# Antibody variants against a nuclear transport factor 2 family protein

The binder, an antibody Fv, covered a largely polar surface of helices, strands and loops on a nuclear transport factor 2 family protein from Alphaproteobacteria. Its heavy chain lay mainly against the strands, its light chain reached the helices, and both met a loop between strands.

Target sequence (possibly one domain of the protein): MAEEEINVEILRNAYNAWHETGGDTRVWSDVFADRLDWGSSMEAMPELVFTRQRAPKQEVIKHYEELASEWSMDFFRVNEFIARGERVIALGECSFTHRQTGRKVRGPKIDLWLFKNGKATEFMEY

Starting binder: VH: QVQLQQSGPRLVRPSQTLSLTCAISGDSVSSETASWSWIRQSPSRGLEWLGRTDYLGEWINKYAVSVESRITVNPDTSRNQFTLQLNSVTPEDTALYYCARNGGEEGMVHALGYWGQGTLVTVSS VL: QSALTQPASVSGSPGQSITISCTGTSSNPNFGKDLHWYQQHPDKAPKVLLYEATKRPSGVSSRFSGSKSGNTASLTISGLQAEDQADYHCQSKFRNNAWVFGGGTKLTVL

Modelled complex:
Amino acid sequence: MAEEEINVEILRNAYNAWHETGGDTRVWSDVFADRLDWGSSMEAMPELVFTRQRAPKQEVIKHYEELASEWSMDFFRVNEFIARGERVIALGECSFTHRQTGRKVRGPKIDLWLFKNGKATEFMEY
Amino acid sequence: QVQLQQSGPRLVRPSQTLSLTCAISGDSVSSETASWSWIRQSPSRGLEWLGRTDYLGEWINKYAVSVESRITVNPDTSRNQFTLQLNSVTPEDTALYYCARNGGEEGMVHALGYWGQGTLVTVSS
Amino acid sequence: QSALTQPASVSGSPGQSITISCTGTSSNPNFGKDLHWYQQHPDKAPKVLLYEATKRPSGVSSRFSGSKSGNTASLTISGLQAEDQADYHCQSKFRNNAWVFGGGTKLTVL
């Protein structure tokens, strides 16, 4: 299997497992390197935007666990993977509902990944 | 306020399609805060969530794995209702069928607070 | 079988406290945020008793309380009364963000 295909398959399995568990963020533990570059630029949810930073994977997972305590996943679909070399772009659509207010945020989703030795060393949300 | 009124046949023969309707008053089927579900209940299986439809700019369906090959939930905006179609029924599909909507008060977003009156459907020759 | 396990029946005498458990198959930290309890009297549709494991809708008696620990939610009924005799169901999320009910618990007031 080419490197690109291996990295795509890692992500496909993780996105599927994440969806099947109802959003259990701990499925990402085997995908992330021990430390990674991490950031978010999702304009539809500007309160969740933050500058790219180097973080241990446990901090990344904890952050999304805290978000999941406030936002329920309605769906998360990855429609296409685009891969070249060590980079993978996941293109899809998602919807989340705020547990307290019922506010829904739905729209296109772009996740940008960089892999080294079968582990994600960069994860950026758009 | 929100009320759900069910209708449909109470006897269906094996291999046919079970079709039920849930008419909505006090809300719109296309409300972006609503999730419209079908649930059934039998002595052997208890309550069983079958599926839902949500309007999120387009209609998004989710179905229970046990019935996903046979079920369709259809919204109808012109009549302000949603329907259940369950294909190729067997006697094991005999149950009391409910429609339901989430909500019921502020802060209670995902619990099913609104229920139809129930329709007992028997699948028998 | 359901992804949520409940005892099939419990019983108690008037004035006692009883507890009904609901156990999921995973230790998802947000298990309680997706978990809801329903009370169902004979020949009636279910009604929400507690939502998000511990929250009580307006109009529900404070005799009903909920708690969670790990993948188990518990419904406690204190000061048991005859009208509490009913079926009790838990509901949560399951695979692919589908919803699922537990098998249900029949409460008998002796």

Every structure and binding outcome here was computed, and none was measured. Numbering is sequential along each chain and follows no antibody scheme. Binder residues are marked heavy or light, and unmarked residues belong to the target. Each step was made from, and compared with, the best design up to that point, called the current lead.

## CDR-L3 and the heavy-chain loops

In step 1, the binder took on light N97G, and its predicted engagement was greatly impaired. Light Asn97 in CDR-L3 had only grazed His19, Gly22, Met73 and Asp74, yet the glycine variant could not be placed reliably on the target. Removing the side chain may have left a gap or loosened the loop.

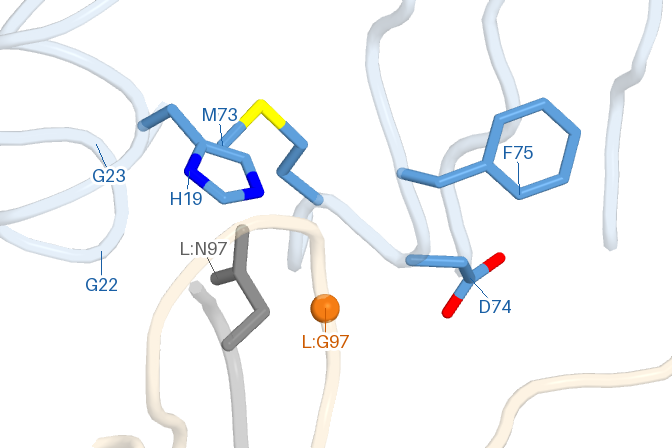
Light N97G near His19, Met73 and Asp74, with the old side chain gray, the new one orange and target residues blue. Each close-up shows one of several predicted models, with close polar atoms joined by dashes; the text counts only contacts that most of the models share.

Once heavy L56N was made in step 2, the modelled grip tightened, and the variant became the current lead. In CDR-H2, heavy Leu56 had rested against Asp74, Phe75 and Lys104. Asparagine hydrogen-bonded to Ser95, lay against Lys104 and Arg106, and kept the backbone hydrogen bond to Arg106. A small amide plausibly suited this polar strand surface.

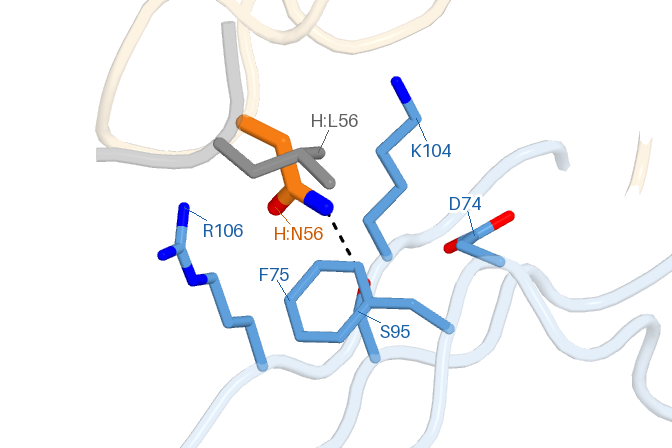
Heavy L56N among Asp74, Phe75, Ser95, Lys104 and Arg106.

The predicted effect of heavy G107E/light D34V in step 3 was a large reduction in binding. Heavy Gly107 in CDR-H3 had brushed Arg99 and Gln100, while light Asp34 in CDR-L1 had formed a salt bridge with Arg99. The variant gave no dependable complex. Losing the charge pair or crowding the target loop could have been responsible, but the replacements were not tested separately.

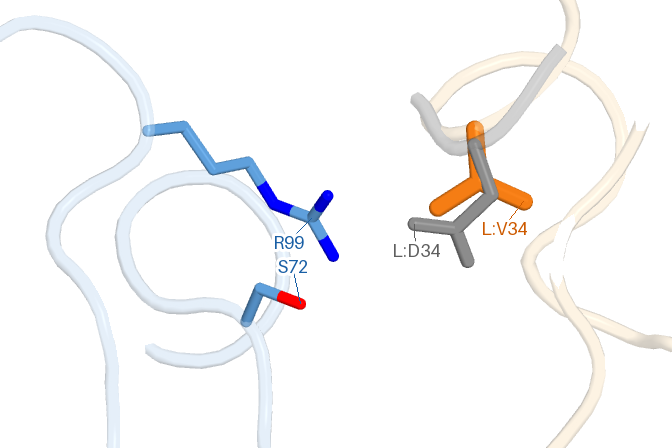
Light D34V laid onto the earlier design's pose, beside Ser72 and Arg99.

Once light R95K was introduced in step 4, the binder was predicted to be neither tighter nor weaker, and the current lead stood. Arginine and lysine, both long and positively charged, made only marginal contact with Glu20 from this CDR-L3 position.

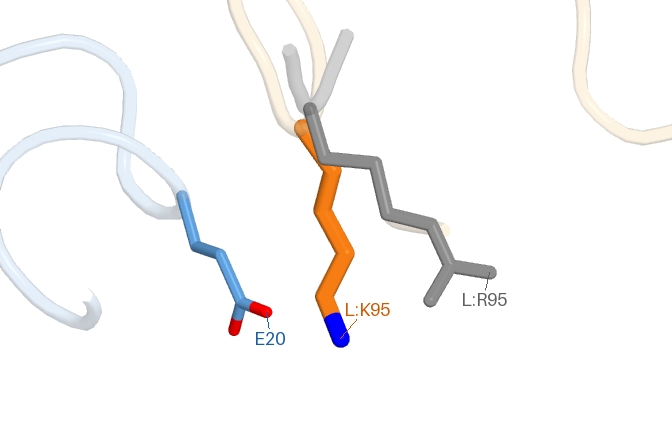
Light R95K beside Glu20.

For heavy N56Y in step 5, the prediction read as a large loss in affinity. Heavy Asn56 had bonded to Ser95 and fitted against Lys104 and Arg106, whereas the tyrosine variant found no convincing binding arrangement. The ring was perhaps too bulky for the site.

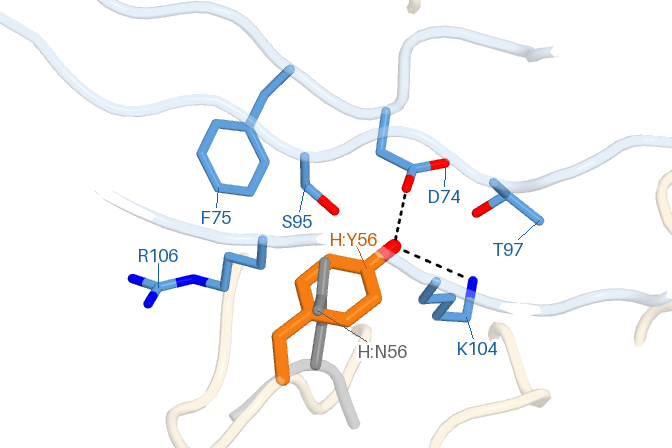
Heavy N56Y near Phe75, Ser95, Lys104 and Arg106.

The model suggested that light N96K, in step 6, left affinity lower than before. Light Asn96 in CDR-L3 had hydrogen-bonded to His19, but lysine merely leaned on His19 and Glu20. Further away, heavy Arg52 gained a salt bridge with Asp74, while heavy Asn56 exchanged its bonds to Ser95 and Arg106 for bonding to the Lys104 backbone. The cost may therefore have been spread across both chains.

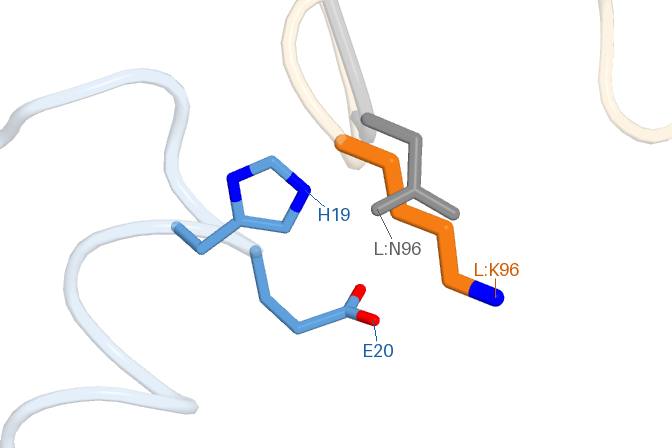
Light N96K beside His19 and Glu20.

When the binder took on heavy S35T/light R95K in step 7, its expected engagement was enhanced, and both replacements were carried forward. In CDR-H1, heavy Ser35 had lacked a steady contact, while threonine just reached Lys104. Light Lys95 settled against Glu20, which arginine had only skimmed. Heavy Asp54 gained a salt bridge with Arg106 and heavy Ile60 met Phe75, although heavy Asn56 lost its bonds to Ser95 and Arg106. Since light R95K alone had been neutral, the threonine probably mattered, by itself or together with the lysine.

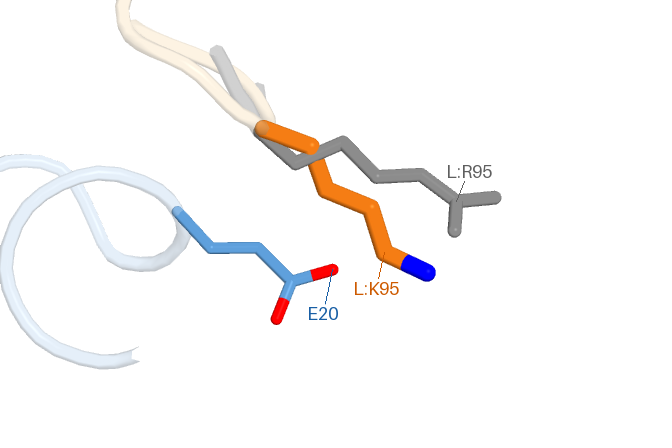
Light R95K, part of step 7, beside Glu20.

## The light chain against the helices

Once light N30V was made in step 8, the computed grip was far looser than the current lead's. Light Asn30 in CDR-L1 had rested on Ala68, and with valine the complex could not be modelled with confidence. A branched, nonpolar side chain may have fitted poorly beside this helix.

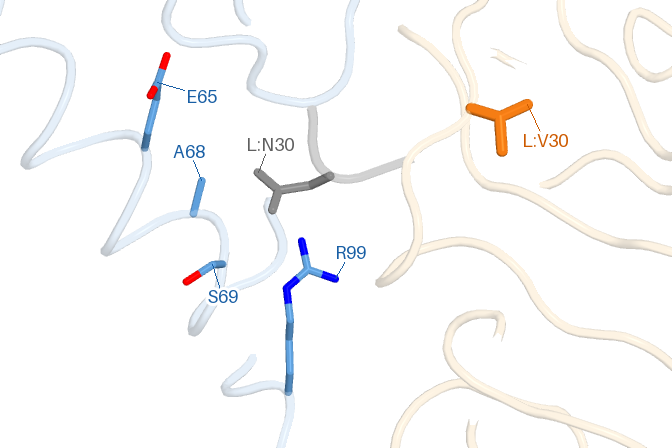
Light N30V laid onto the earlier design's pose, near Glu65, Ala68 and Ser69.

The effect of light N30F in step 9 was a large reduction in predicted binding. Phenylalanine kept the Ala68 contact and extended to Gly23 and Asp24, but light Asn28 lost its hydrogen bond to the Thr21 backbone, and the Arg106 salt bridge passed from heavy Asp54 to heavy Glu58. The added nonpolar contact apparently did not repay the disturbance.

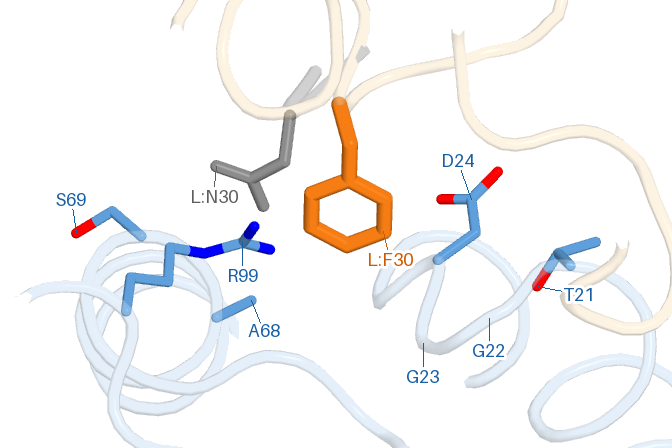
Light N30F near Thr21, Gly23, Asp24 and Ala68.

With light N30S introduced in step 10, the binder became much weaker in the model. Serine made only glancing contact with Ala68 and Arg99, and Arg106 again switched to heavy Glu58. Polarity alone seemed insufficient without the reach of asparagine.

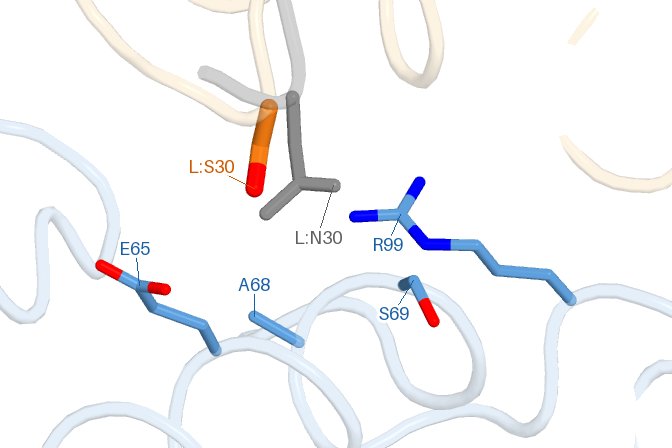
Light N30S near Ala68, Ser69 and Arg99.

The computed verdict on light F94G in step 11 was a probable gain in affinity, and the replacement was kept. This CDR-L3 position scarcely met Glu20 before or after, and light Asn28 lost its contact with Asp24. The contacts did not explain the gain.

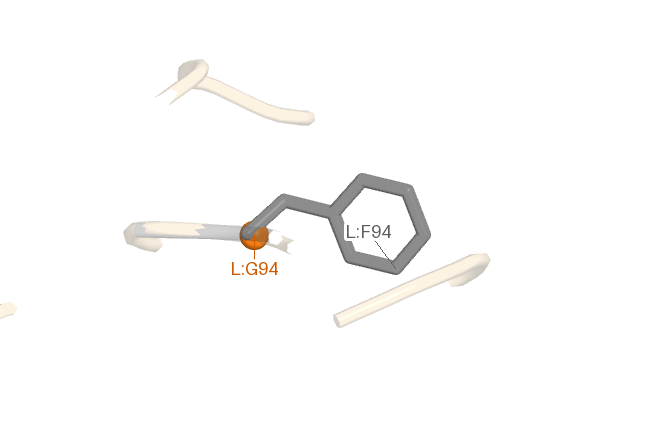
Light F94G, with no target residue close enough to be drawn.

## The strand surface and its helical border

The model suggested that heavy H110L, in step 12, raised affinity, giving a new current lead. Heavy His110 in CDR-H3 had lain against Ser72 and Thr97, while leucine contacted Thr97 alone. In CDR-H1, heavy Thr33 reached Gly102 and heavy Ala34 gained a backbone hydrogen bond to Lys104. Leucine may have suited the methyl group of Thr97 or let the neighboring loop settle closer.

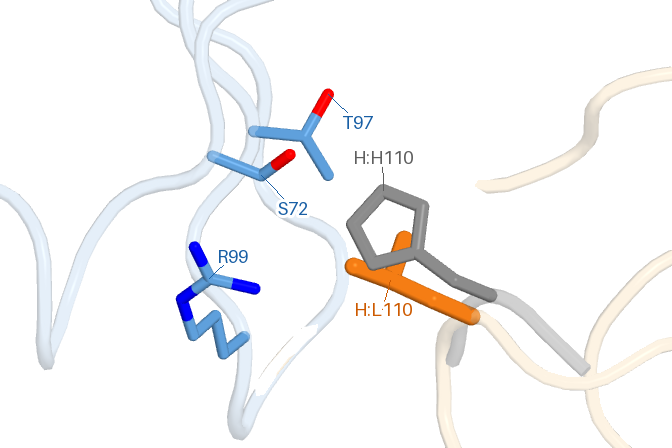
Heavy H110L beside Ser72, Thr97 and Arg99.

When the binder took on light N30H in step 13, predicted engagement was preserved, and the current lead was unchanged. Light Asn30 had touched Ala68 and Ser69. Histidine sat against Gly23 and Ala68 and hydrogen-bonded to the Gly22 backbone. Like asparagine, it combines reach with polarity, which may explain why it was tolerated where valine, phenylalanine and serine had not been in an earlier lead.

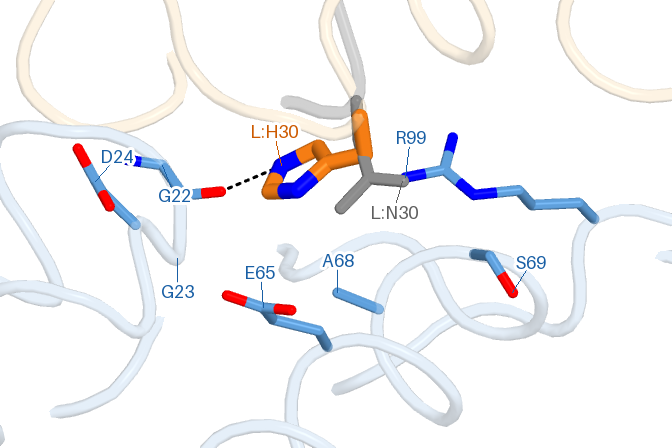
Light N30H near Gly22, Gly23, Ala68 and Ser69.

The modelled effect of heavy D54F in step 14 was neutral, and it was not adopted. This CDR-H2 position gave up its salt bridge with Arg106, stayed against Lys104 and added contact with Asp74. Heavy Thr35 also gained a hydrogen bond to Lys104, so new contacts may have offset the lost charge pair.

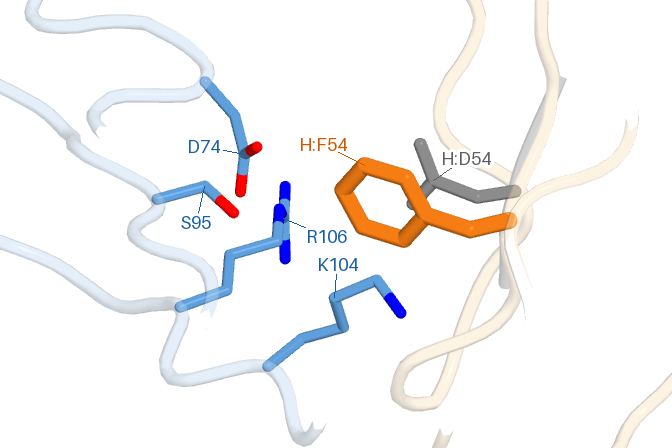
Heavy D54F among Asp74, Lys104 and Arg106.

Once light K93S was introduced in step 15, the binder was expected to be far weaker. From CDR-L3, light Lys93 had hydrogen-bonded to Ser72 and the Met73 backbone. Serine, presumably too short to span the distance, held no lasting contact. Light Ser27, light Asn30 and light Asn96 also lost contacts, suggesting that the lysine helped seat the light chain.

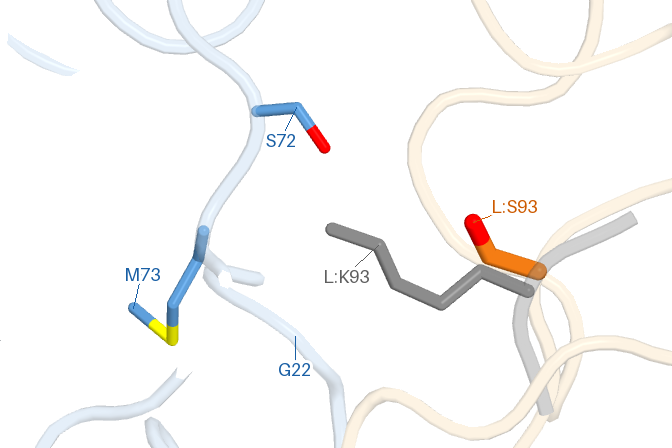
Light K93S near Gly22, Ser72 and Met73.

For heavy N56L in step 16, the prediction indicated no real difference, and asparagine was retained. Both side chains lay against Lys104 and Arg106. The Ser95 hydrogen bond seen in step 2 had disappeared in step 7, which may be why asparagine no longer held an advantage over leucine.

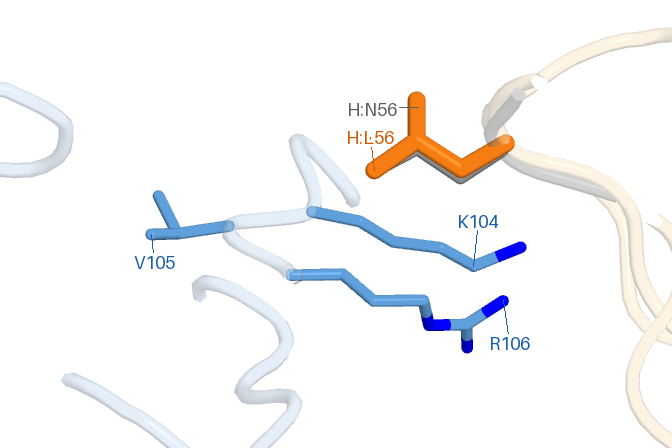
Heavy N56L beside Lys104, Val105 and Arg106.

The model suggested that light S27Y, in step 17, left affinity where it was, and the current lead stood. Light Ser27 in CDR-L1 had made a backbone hydrogen bond to Arg26, whereas tyrosine lay against that residue. The exchange of bonding for surface contact appeared roughly even.

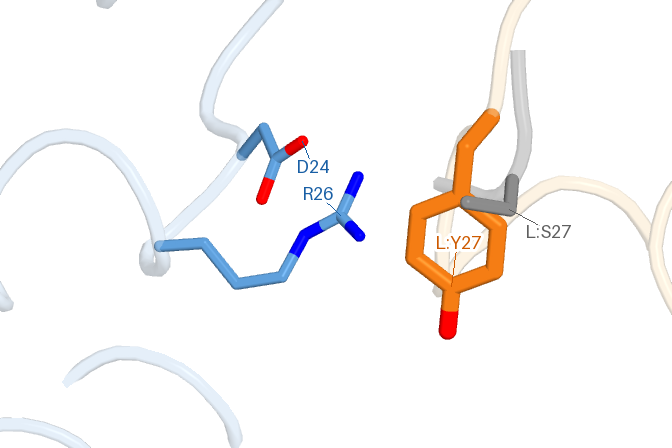
Light S27Y beside Asp24 and Arg26.

## The interface as a whole

The best design was that of step 12, carrying heavy S35T/L56N/H110L and light F94G/R95K. Its predicted binding was far better than that of the starting design, and its interface was modelled with confidence.

Final binder: VH: QVQLQQSGPRLVRPSQTLSLTCAISGDSVSSETATWSWIRQSPSRGLEWLGRTDYNGEWINKYAVSVESRITVNPDTSRNQFTLQLNSVTPEDTALYYCARNGGEEGMVLALGYWGQGTLVTVSS VL: QSALTQPASVSGSPGQSITISCTGTSSNPNFGKDLHWYQQHPDKAPKVLLYEATKRPSGVSSRFSGSKSGNTASLTISGLQAEDQADYHCQSKGKNNAWVFGGGTKLTVL

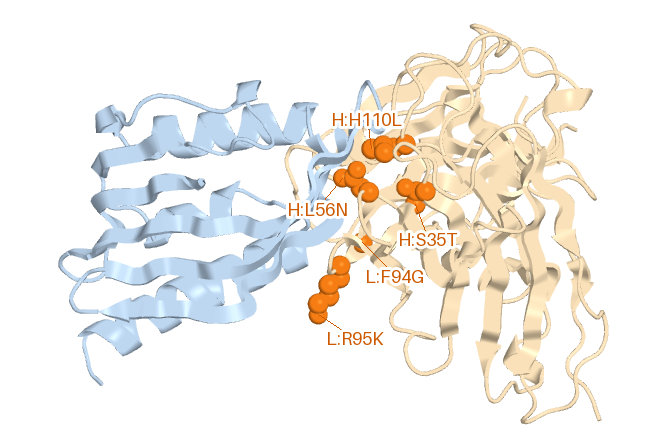
The final complex, with the target pale blue, the binder pale orange and side chains that differ from the start as orange spheres.

On the light chain, the predictions favored polar side chains of the appropriate length: light Lys93 reaching Ser72 and Met73, light Asn96 and light Asn97 at His19, and asparagine or histidine at light position 30 beside Ala68. In the final complex, light Asn97 hydrogen-bonded to His19. Light Asp34 opposite Arg99 also appeared worth keeping, although it was only changed together with heavy Gly107. Glycine was preferred to phenylalanine at light position 94, for reasons that remained unclear.

On the heavy chain, the predictions favored leucine at heavy position 110 against Thr97, a medium-sized residue at heavy position 56 against Lys104 and Arg106, and heavy Thr35 in the company of light Lys95. Aromatic rings were tolerated without benefit at heavy position 54 and light position 27. The predictions argued against tyrosine at heavy position 56, lysine at light position 96, shortening light Lys93 or light Asn97, and placing valine, phenylalanine or serine at light position 30.